Designing a nanobody against ribosomal protein eL31

How does a binder grip a surface where oily side chains, charged groups and exposed backbone lie side by side? The site considered here, built largely from β-strands, poses that problem. Covering hydrophobic groups is generally favorable, but covering a polar group is costly unless it gains a partner in place of water.

The target is large ribosomal subunit protein eL31 from a TACK group archaeon: MSESKLDEIIFTVPLWKAYRTGRYRRAKKAILVLKEEILKRLKEDEGRIVIDQKLNQRIWARGIRKPPRKLLVKLRKQEDGKILVTLP

The starting binder is a nanobody (VHH): EVQLVESGGGVVQPGGSLRLSCAASGSTFSIDVAAWYRQAPGKQRELVALIQGNGATLSADSVKGRFTISRVNAKDTVYLQMNSLRPEDTALYYCYMYLTTRYRSSYYWGQGTLVTVSS

All the complexes here are computer models, and the binding outcomes are predicted from them, not measured. Residues are numbered sequentially along each chain, not by an antibody scheme. Each step mutates the baseline, the leading design at that point, and is judged against it. Mutations are always in the binder, whose CDRs are its variable loops.

Step 1. The mutation p.Ser105Glu puts a negative charge in CDR3, replacing a serine that has no lasting contact with the target. Would trading the baseline for this variant improve predicted binding? Result: No, it is a large setback. The variant cannot be placed on the target with confidence, so there are no contacts to explain the loss. The starting design remains the baseline.

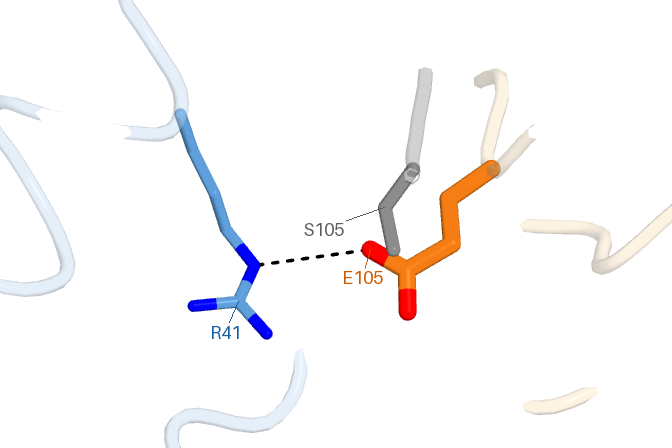
The p.Ser105Glu site with target Arg41, shown, as in all close-ups, with the old side chain gray, the new one orange and target residues blue. In every panel, a dashed line is a polar contact in that particular model; the description keeps to bonds found in a majority of the models.

Step 2. Binder Leu50, in CDR2, rests against target Ile10 and Leu72. Statement: p.Leu50Trp would impair predicted recognition of the target. True? Result: True, and severely. No reliable binding mode emerges. Tryptophan is hydrophobic like leucine, but its broad, rigid ring may be hard to accommodate in this version of the binder. The mutation is dropped.

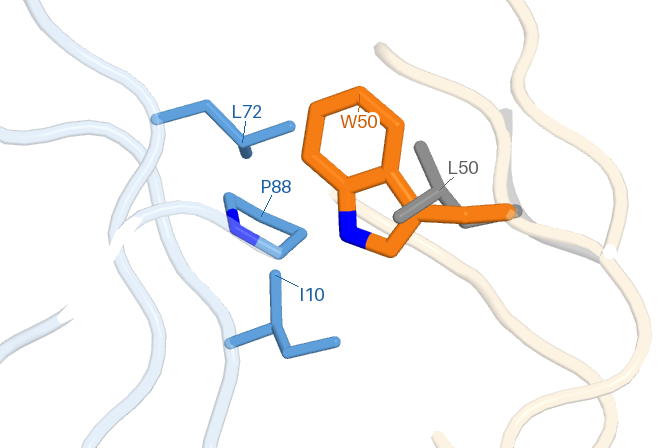
The p.Leu50Trp variant laid onto the baseline's pose, with target Ile10, Leu72 and Pro88.

Step 3. With p.Leu50Arg, the same leucine, lying against target Ile10 and Leu72, gives way to a long, positively charged side chain. What is this likely to do to modeled binding? Result: Likely diminish it greatly. The model finds no trustworthy arrangement for the pair. Plausibly, these hydrocarbon side chains offer arginine nothing to repay its loss of water. Leu50 stays.

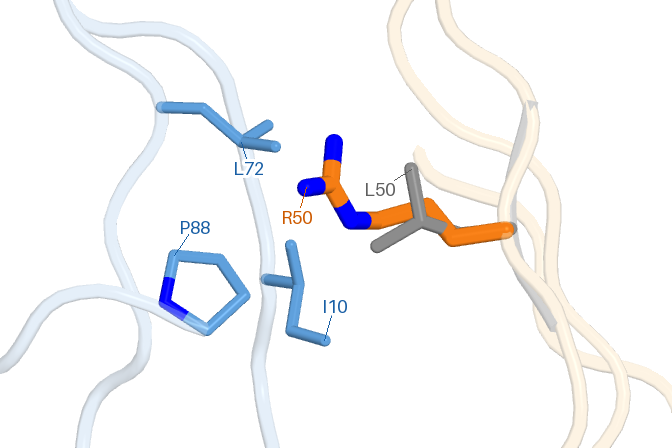
The p.Leu50Arg variant laid onto the baseline's pose, with target Ile10, Leu72 and Pro88.

Step 4. Binder Tyr96, at the base of CDR3, lies against target Ile9 and Ile10 and hydrogen-bonds to the Ile10 backbone. Up, down or flat: predicted binding after p.Tyr96Arg? Result: Far down. The complex becomes too uncertain to read. Arginine can donate hydrogen bonds, but a flexible, charged chain is probably a poor substitute for a ring beside two isoleucines. The baseline is unchanged.

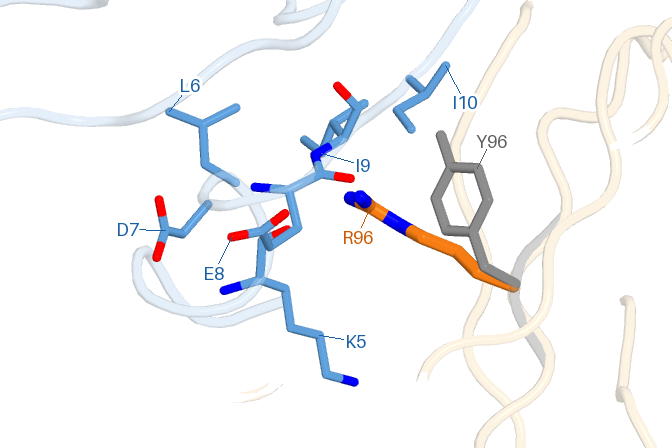
The p.Tyr96Arg variant laid onto the baseline's pose, with target Lys5 through Ile10.

Step 5. Binder Leu58, in CDR2, only grazes target Pro88, while Tyr107, in CDR3, leans on target Ile9. Does p.Leu58Tyr/p.Tyr107Pro make this a better binder in the model? Result: No, it is about the same. Tyr58 finds no regular partner, and Pro107 still meets Ile9. Elsewhere, binder Tyr37 gains a hydrogen bond to target Glu8, while Tyr96 loses touch with Ile9. Both mutated positions may be tolerant, or the effects may cancel. Neither mutation is kept.

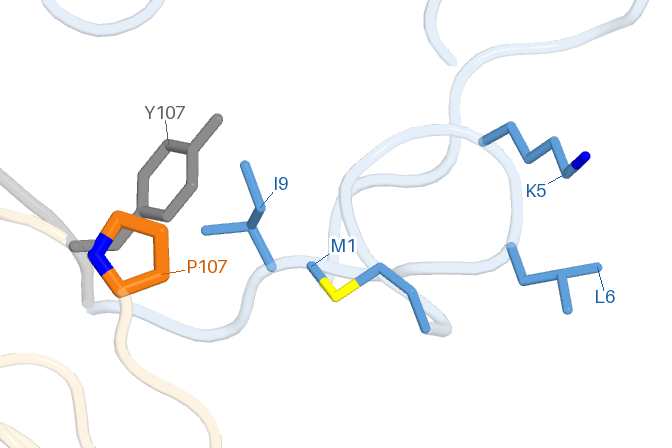
The p.Tyr107Pro site with target Met1, Lys5, Leu6 and Ile9.

Step 6. The pair p.Leu50Trp/p.Leu58Glu alters two CDR2 leucines, the first touching target Ile10 and Leu72, the second skimming target Pro88. Would exchanging the baseline for this variant improve predicted binding? Result: Yes, an improvement. Trp50 spans Ile10 and Pro88, and binder Val33 moves from target Phe11 to Leu72. Glu58 makes no lasting contact. Since tryptophan alone fared badly in step 2, its fit appears to depend on position 58, perhaps because replacing that leucine leaves room for the ring. Glu58 is never tested alone, so the gain belongs to the pair. Both mutations enter the baseline.

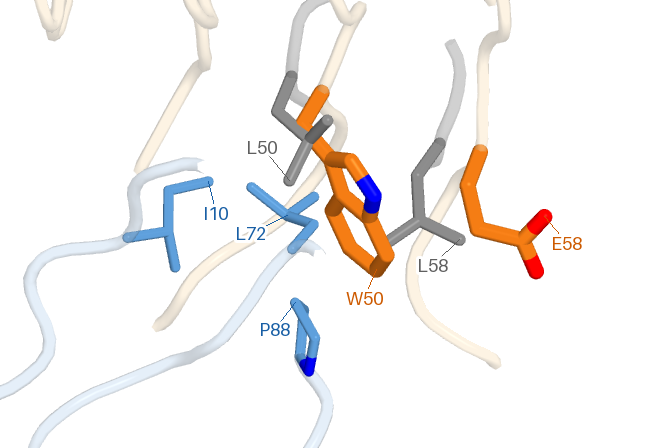
The p.Leu50Trp/p.Leu58Glu sites with target Ile10, Leu72 and Pro88.

Step 7. Binder Thr100, in CDR3, has no settled contact with the target. Statement: p.Thr100Ile, which trades a hydroxyl for more hydrocarbon, would impair predicted recognition. True? Result: Not true; recognition is expected to improve. Ile100 makes no settled contact either, so the interface does not explain the gain. An effect on the loop's shape is possible but unproven. The mutation is carried forward.

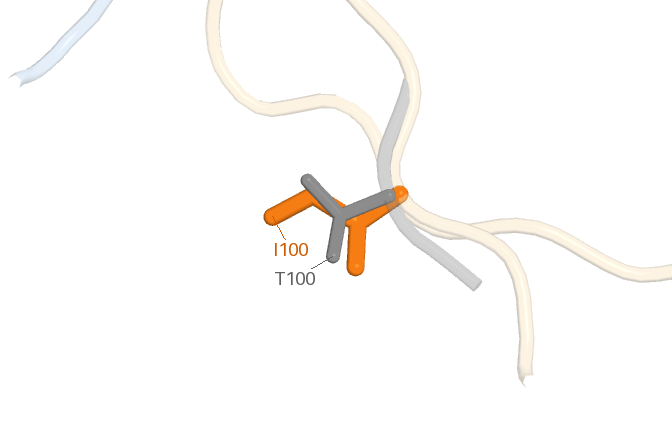
The p.Thr100Ile site, with no target residue near enough to be drawn.

Step 8. Binder Ser105 still has no regular partner on the target, and the baseline now carries Trp50, Glu58 and Ile100. What is p.Ser105Glu likely to do to modeled binding here? Result: Likely enhance it. Glu105 forms a salt bridge with Arg41, on a target helix, and this pairing of opposite charges probably accounts for the gain. The same mutation was a large setback in step 1, so the intervening changes may be what allows the loop to present it usefully. Glu105 joins the baseline.

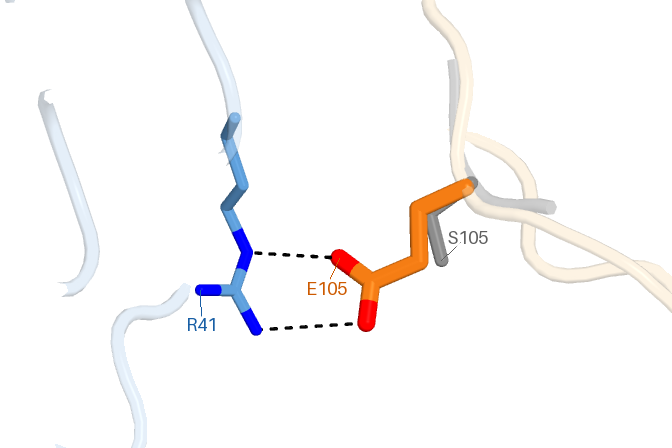
The p.Ser105Glu site with target Arg41.

Step 9. Binder Tyr98, in CDR3, sits against the ring of target Phe11. Up, down or flat: predicted binding after p.Tyr98Leu? Result: Sharply down. Leu98 still reaches Phe11, but binder Asp32 loses its hydrogen bond to the backbone of target Thr12 and its close fit against that residue. Tyrosine's broad face may both suit Phe11 better and help seat the neighboring CDR1. Tyr98 is retained.

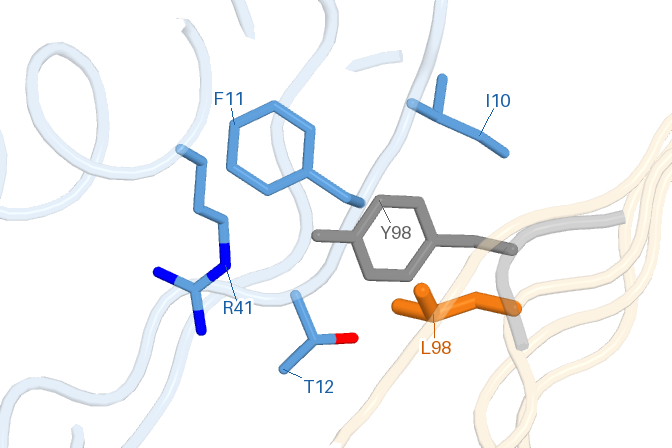
The p.Tyr98Leu site with target Ile10, Phe11, Thr12 and Arg41.

Step 10. The mutation p.Tyr96Thr keeps a hydroxyl but shortens the side chain that covers target Ile9 and Ile10 and bonds to the Ile10 backbone. Does it make this a better binder in the model? Result: No, a much worse one. The binder shifts, and Thr96 merely brushes target Leu6, which framework Arg45 and Trp109 now also touch. Binder Tyr37 trades its hydrogen bond with the target Glu8 backbone for one with the side chain. Threonine seems too short to anchor the strand, and the new contacts do not compensate. The baseline stands.

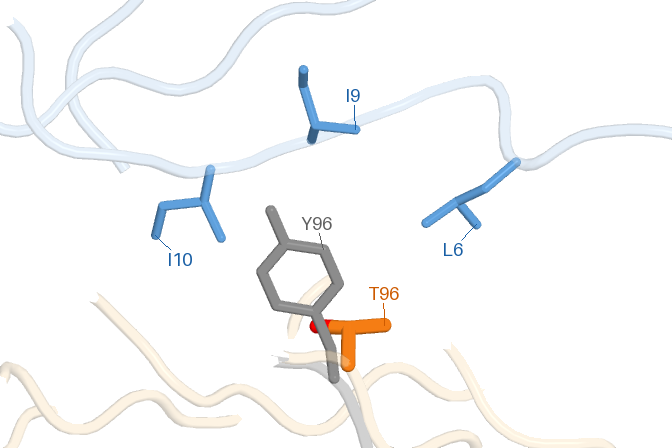
The p.Tyr96Thr site with target Leu6, Ile9 and Ile10.

Step 11. In CDR1, binder Asp32 nestles against target Thr12 and hydrogen-bonds to both its backbone and its side chain, while Ala35 lightly touches target Ile10. Would replacing the baseline with the p.Asp32Asn/p.Ala35Gly variant improve predicted binding? Result: No, it is a major setback. No dependable complex is obtained. Asparagine turns an accepting oxygen into a donor group and removes the charge, while glycine may loosen the binder's own strand. Either could be responsible, and neither is adopted.

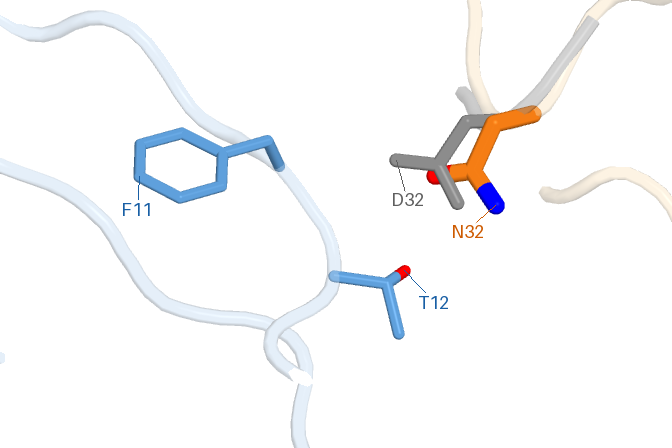
The p.Asp32Asn site, with the variant laid onto the baseline's pose, beside target Phe11 and Thr12.

Step 12. Binder Tyr107 rests on target Ile9. Statement: p.Tyr107Gln would impair predicted recognition. True? Result: Not true; modeled recognition holds about steady. Gln107 keeps the contact with Ile9, as proline did in step 5. This position apparently needs only some side-chain surface to offer, with no particular demand for a ring. With nothing gained, the baseline keeps Tyr107.

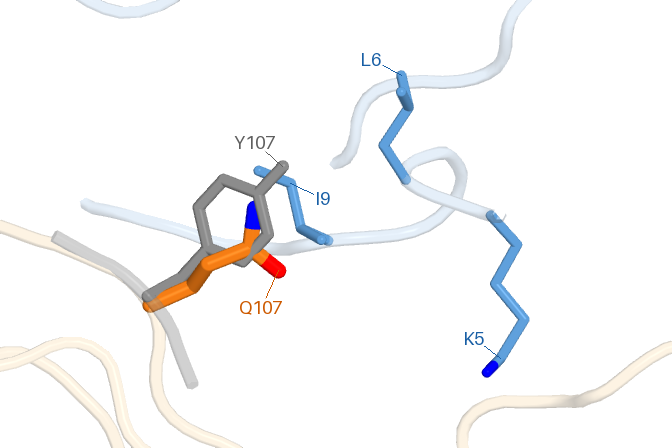
The p.Tyr107Gln site with target Lys5, Leu6 and Ile9.

Step 13. The mutation p.Tyr98Met replaces the ring that meets target Phe11 with a flexible hydrophobic chain. What is it likely to do to modeled binding? Result: Likely diminish it. Met98 still touches Phe11, and the loss is smaller than with leucine, perhaps because methionine adapts more easily to the space. Together, the two variants suggest that hydrophobic contact alone does not match what tyrosine supplies. The mutation is set aside.

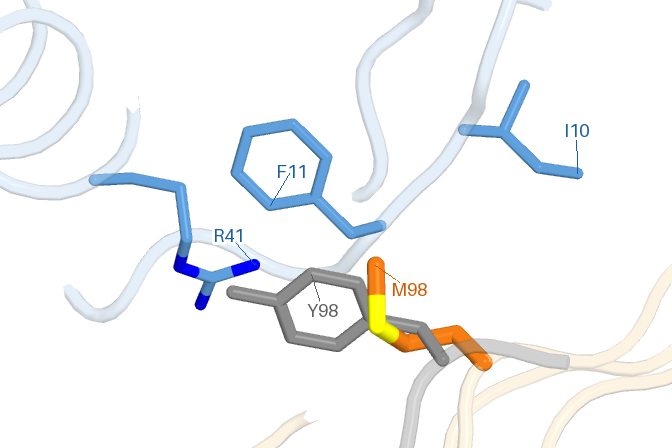
The p.Tyr98Met site with target Ile10, Phe11 and Arg41.

Step 14. The mutation p.Tyr96Phe removes just the hydroxyl from the residue that lies against target Ile9 and Ile10 and bonds to the Ile10 backbone. Up, down or flat: predicted binding? Result: Down. Phe96 preserves the contact with both isoleucines, but the hydrogen bond is gone. That bond evidently contributes, while the milder loss than with arginine or threonine suggests that the ring has value of its own. Tyrosine stays.

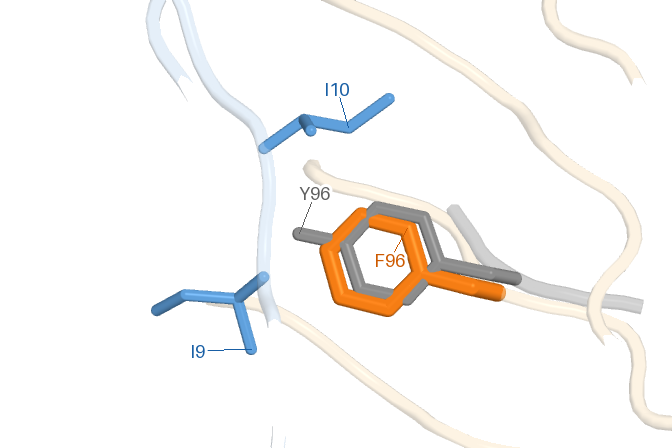
The p.Tyr96Phe site with target Ile9 and Ile10.

Step 15. With p.Tyr96Gln, an amide takes the place of the tyrosine that covers target Ile9 and Ile10 and bonds to the latter's backbone. Does this make a better binder in the model? Result: No, a far worse one. Gln96 has only glancing contact with the isoleucines and does not form the hydrogen bond. A polar tip seems of little use without a ring to fill the space and aim it. The baseline holds.

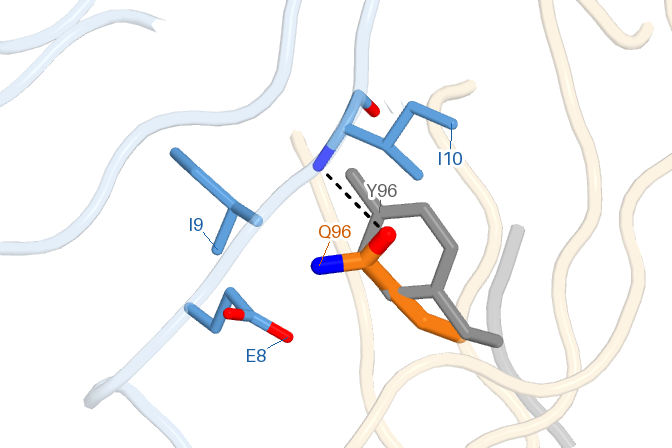
The p.Tyr96Gln site with target Glu8, Ile9 and Ile10.

Step 16. The pair p.Tyr96Trp/p.Tyr98Lys changes both the CDR3 tyrosine at target Ile9 and Ile10 and the one at target Phe11. Would swapping the baseline for this variant improve predicted binding? Result: No, it is a large setback. The model cannot settle on how the proteins meet. Tryptophan may be too bulky or misplace its donor, and lysine brings positive charge near Phe11 and target Arg41, but their effects cannot be separated. Both are discarded.

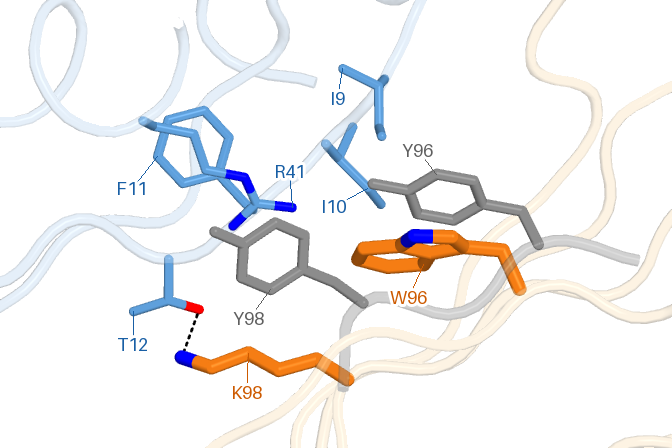
The p.Tyr96Trp/p.Tyr98Lys variant laid onto the baseline's pose, with target Ile9 through Thr12 and Arg41.

The best design overall is the baseline reached in step 8, carrying p.Leu50Trp/p.Leu58Glu/p.Thr100Ile/p.Ser105Glu. It is predicted to bind far better than the starting nanobody, though its modeled interface is only moderately certain.

Its sequence is: EVQLVESGGGVVQPGGSLRLSCAASGSTFSIDVAAWYRQAPGKQRELVAWIQGNGATESADSVKGRFTISRVNAKDTVYLQMNSLRPEDTALYYCYMYLITRYRESYYWGQGTLVTVSS

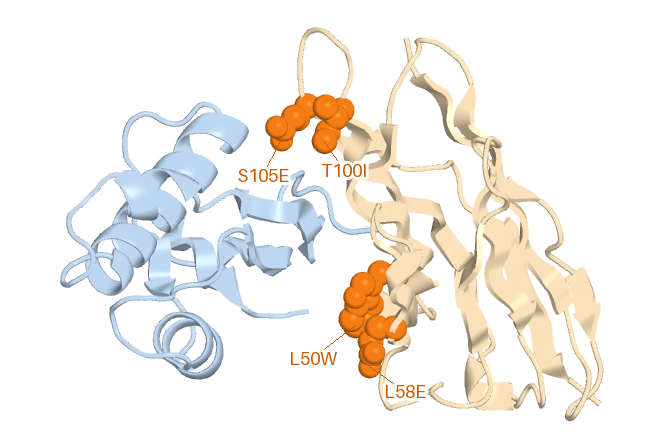
The whole final complex, with the target pale blue, the binder pale orange and the side chains that differ from the start as orange spheres.

What does this target want from a binder? The predictions favor a grip on the target strand from Glu8 to Thr12 that engages both side chains and backbone. At binder position 96 they favor tyrosine, whose ring covers Ile9 and Ile10 while its hydroxyl bonds to the backbone. Tyrosine is also preferred at 98, against target Phe11. Binder Asp32 bonds to Thr12 and is best kept along with Ala35, although they were only tested together. At the strand's other end, framework Tyr37 bonds to the Glu8 backbone and Arg45 pairs with target Asp7, contacts not probed by mutation.

Over target Ile10, Leu72 and Pro88, the models favor mostly hydrophobic cover, supplied by binder Val33, Leu47, Gln52 and Trp50, with the tryptophan accompanied by Glu58. They also favor Ile100, for reasons the contacts do not reveal, and Glu105 opposite target Arg41 once the other gains are in place. Position 107 appears forgiving.

The predictions argue against arginine at 50 or 96, losing the ring or hydroxyl at 96, and leucine or methionine at 98. They also caution against judging a mutation apart from its background, since Trp50 and Glu105 each harm the starting design's modeled binding when introduced alone, yet both belong to the best design.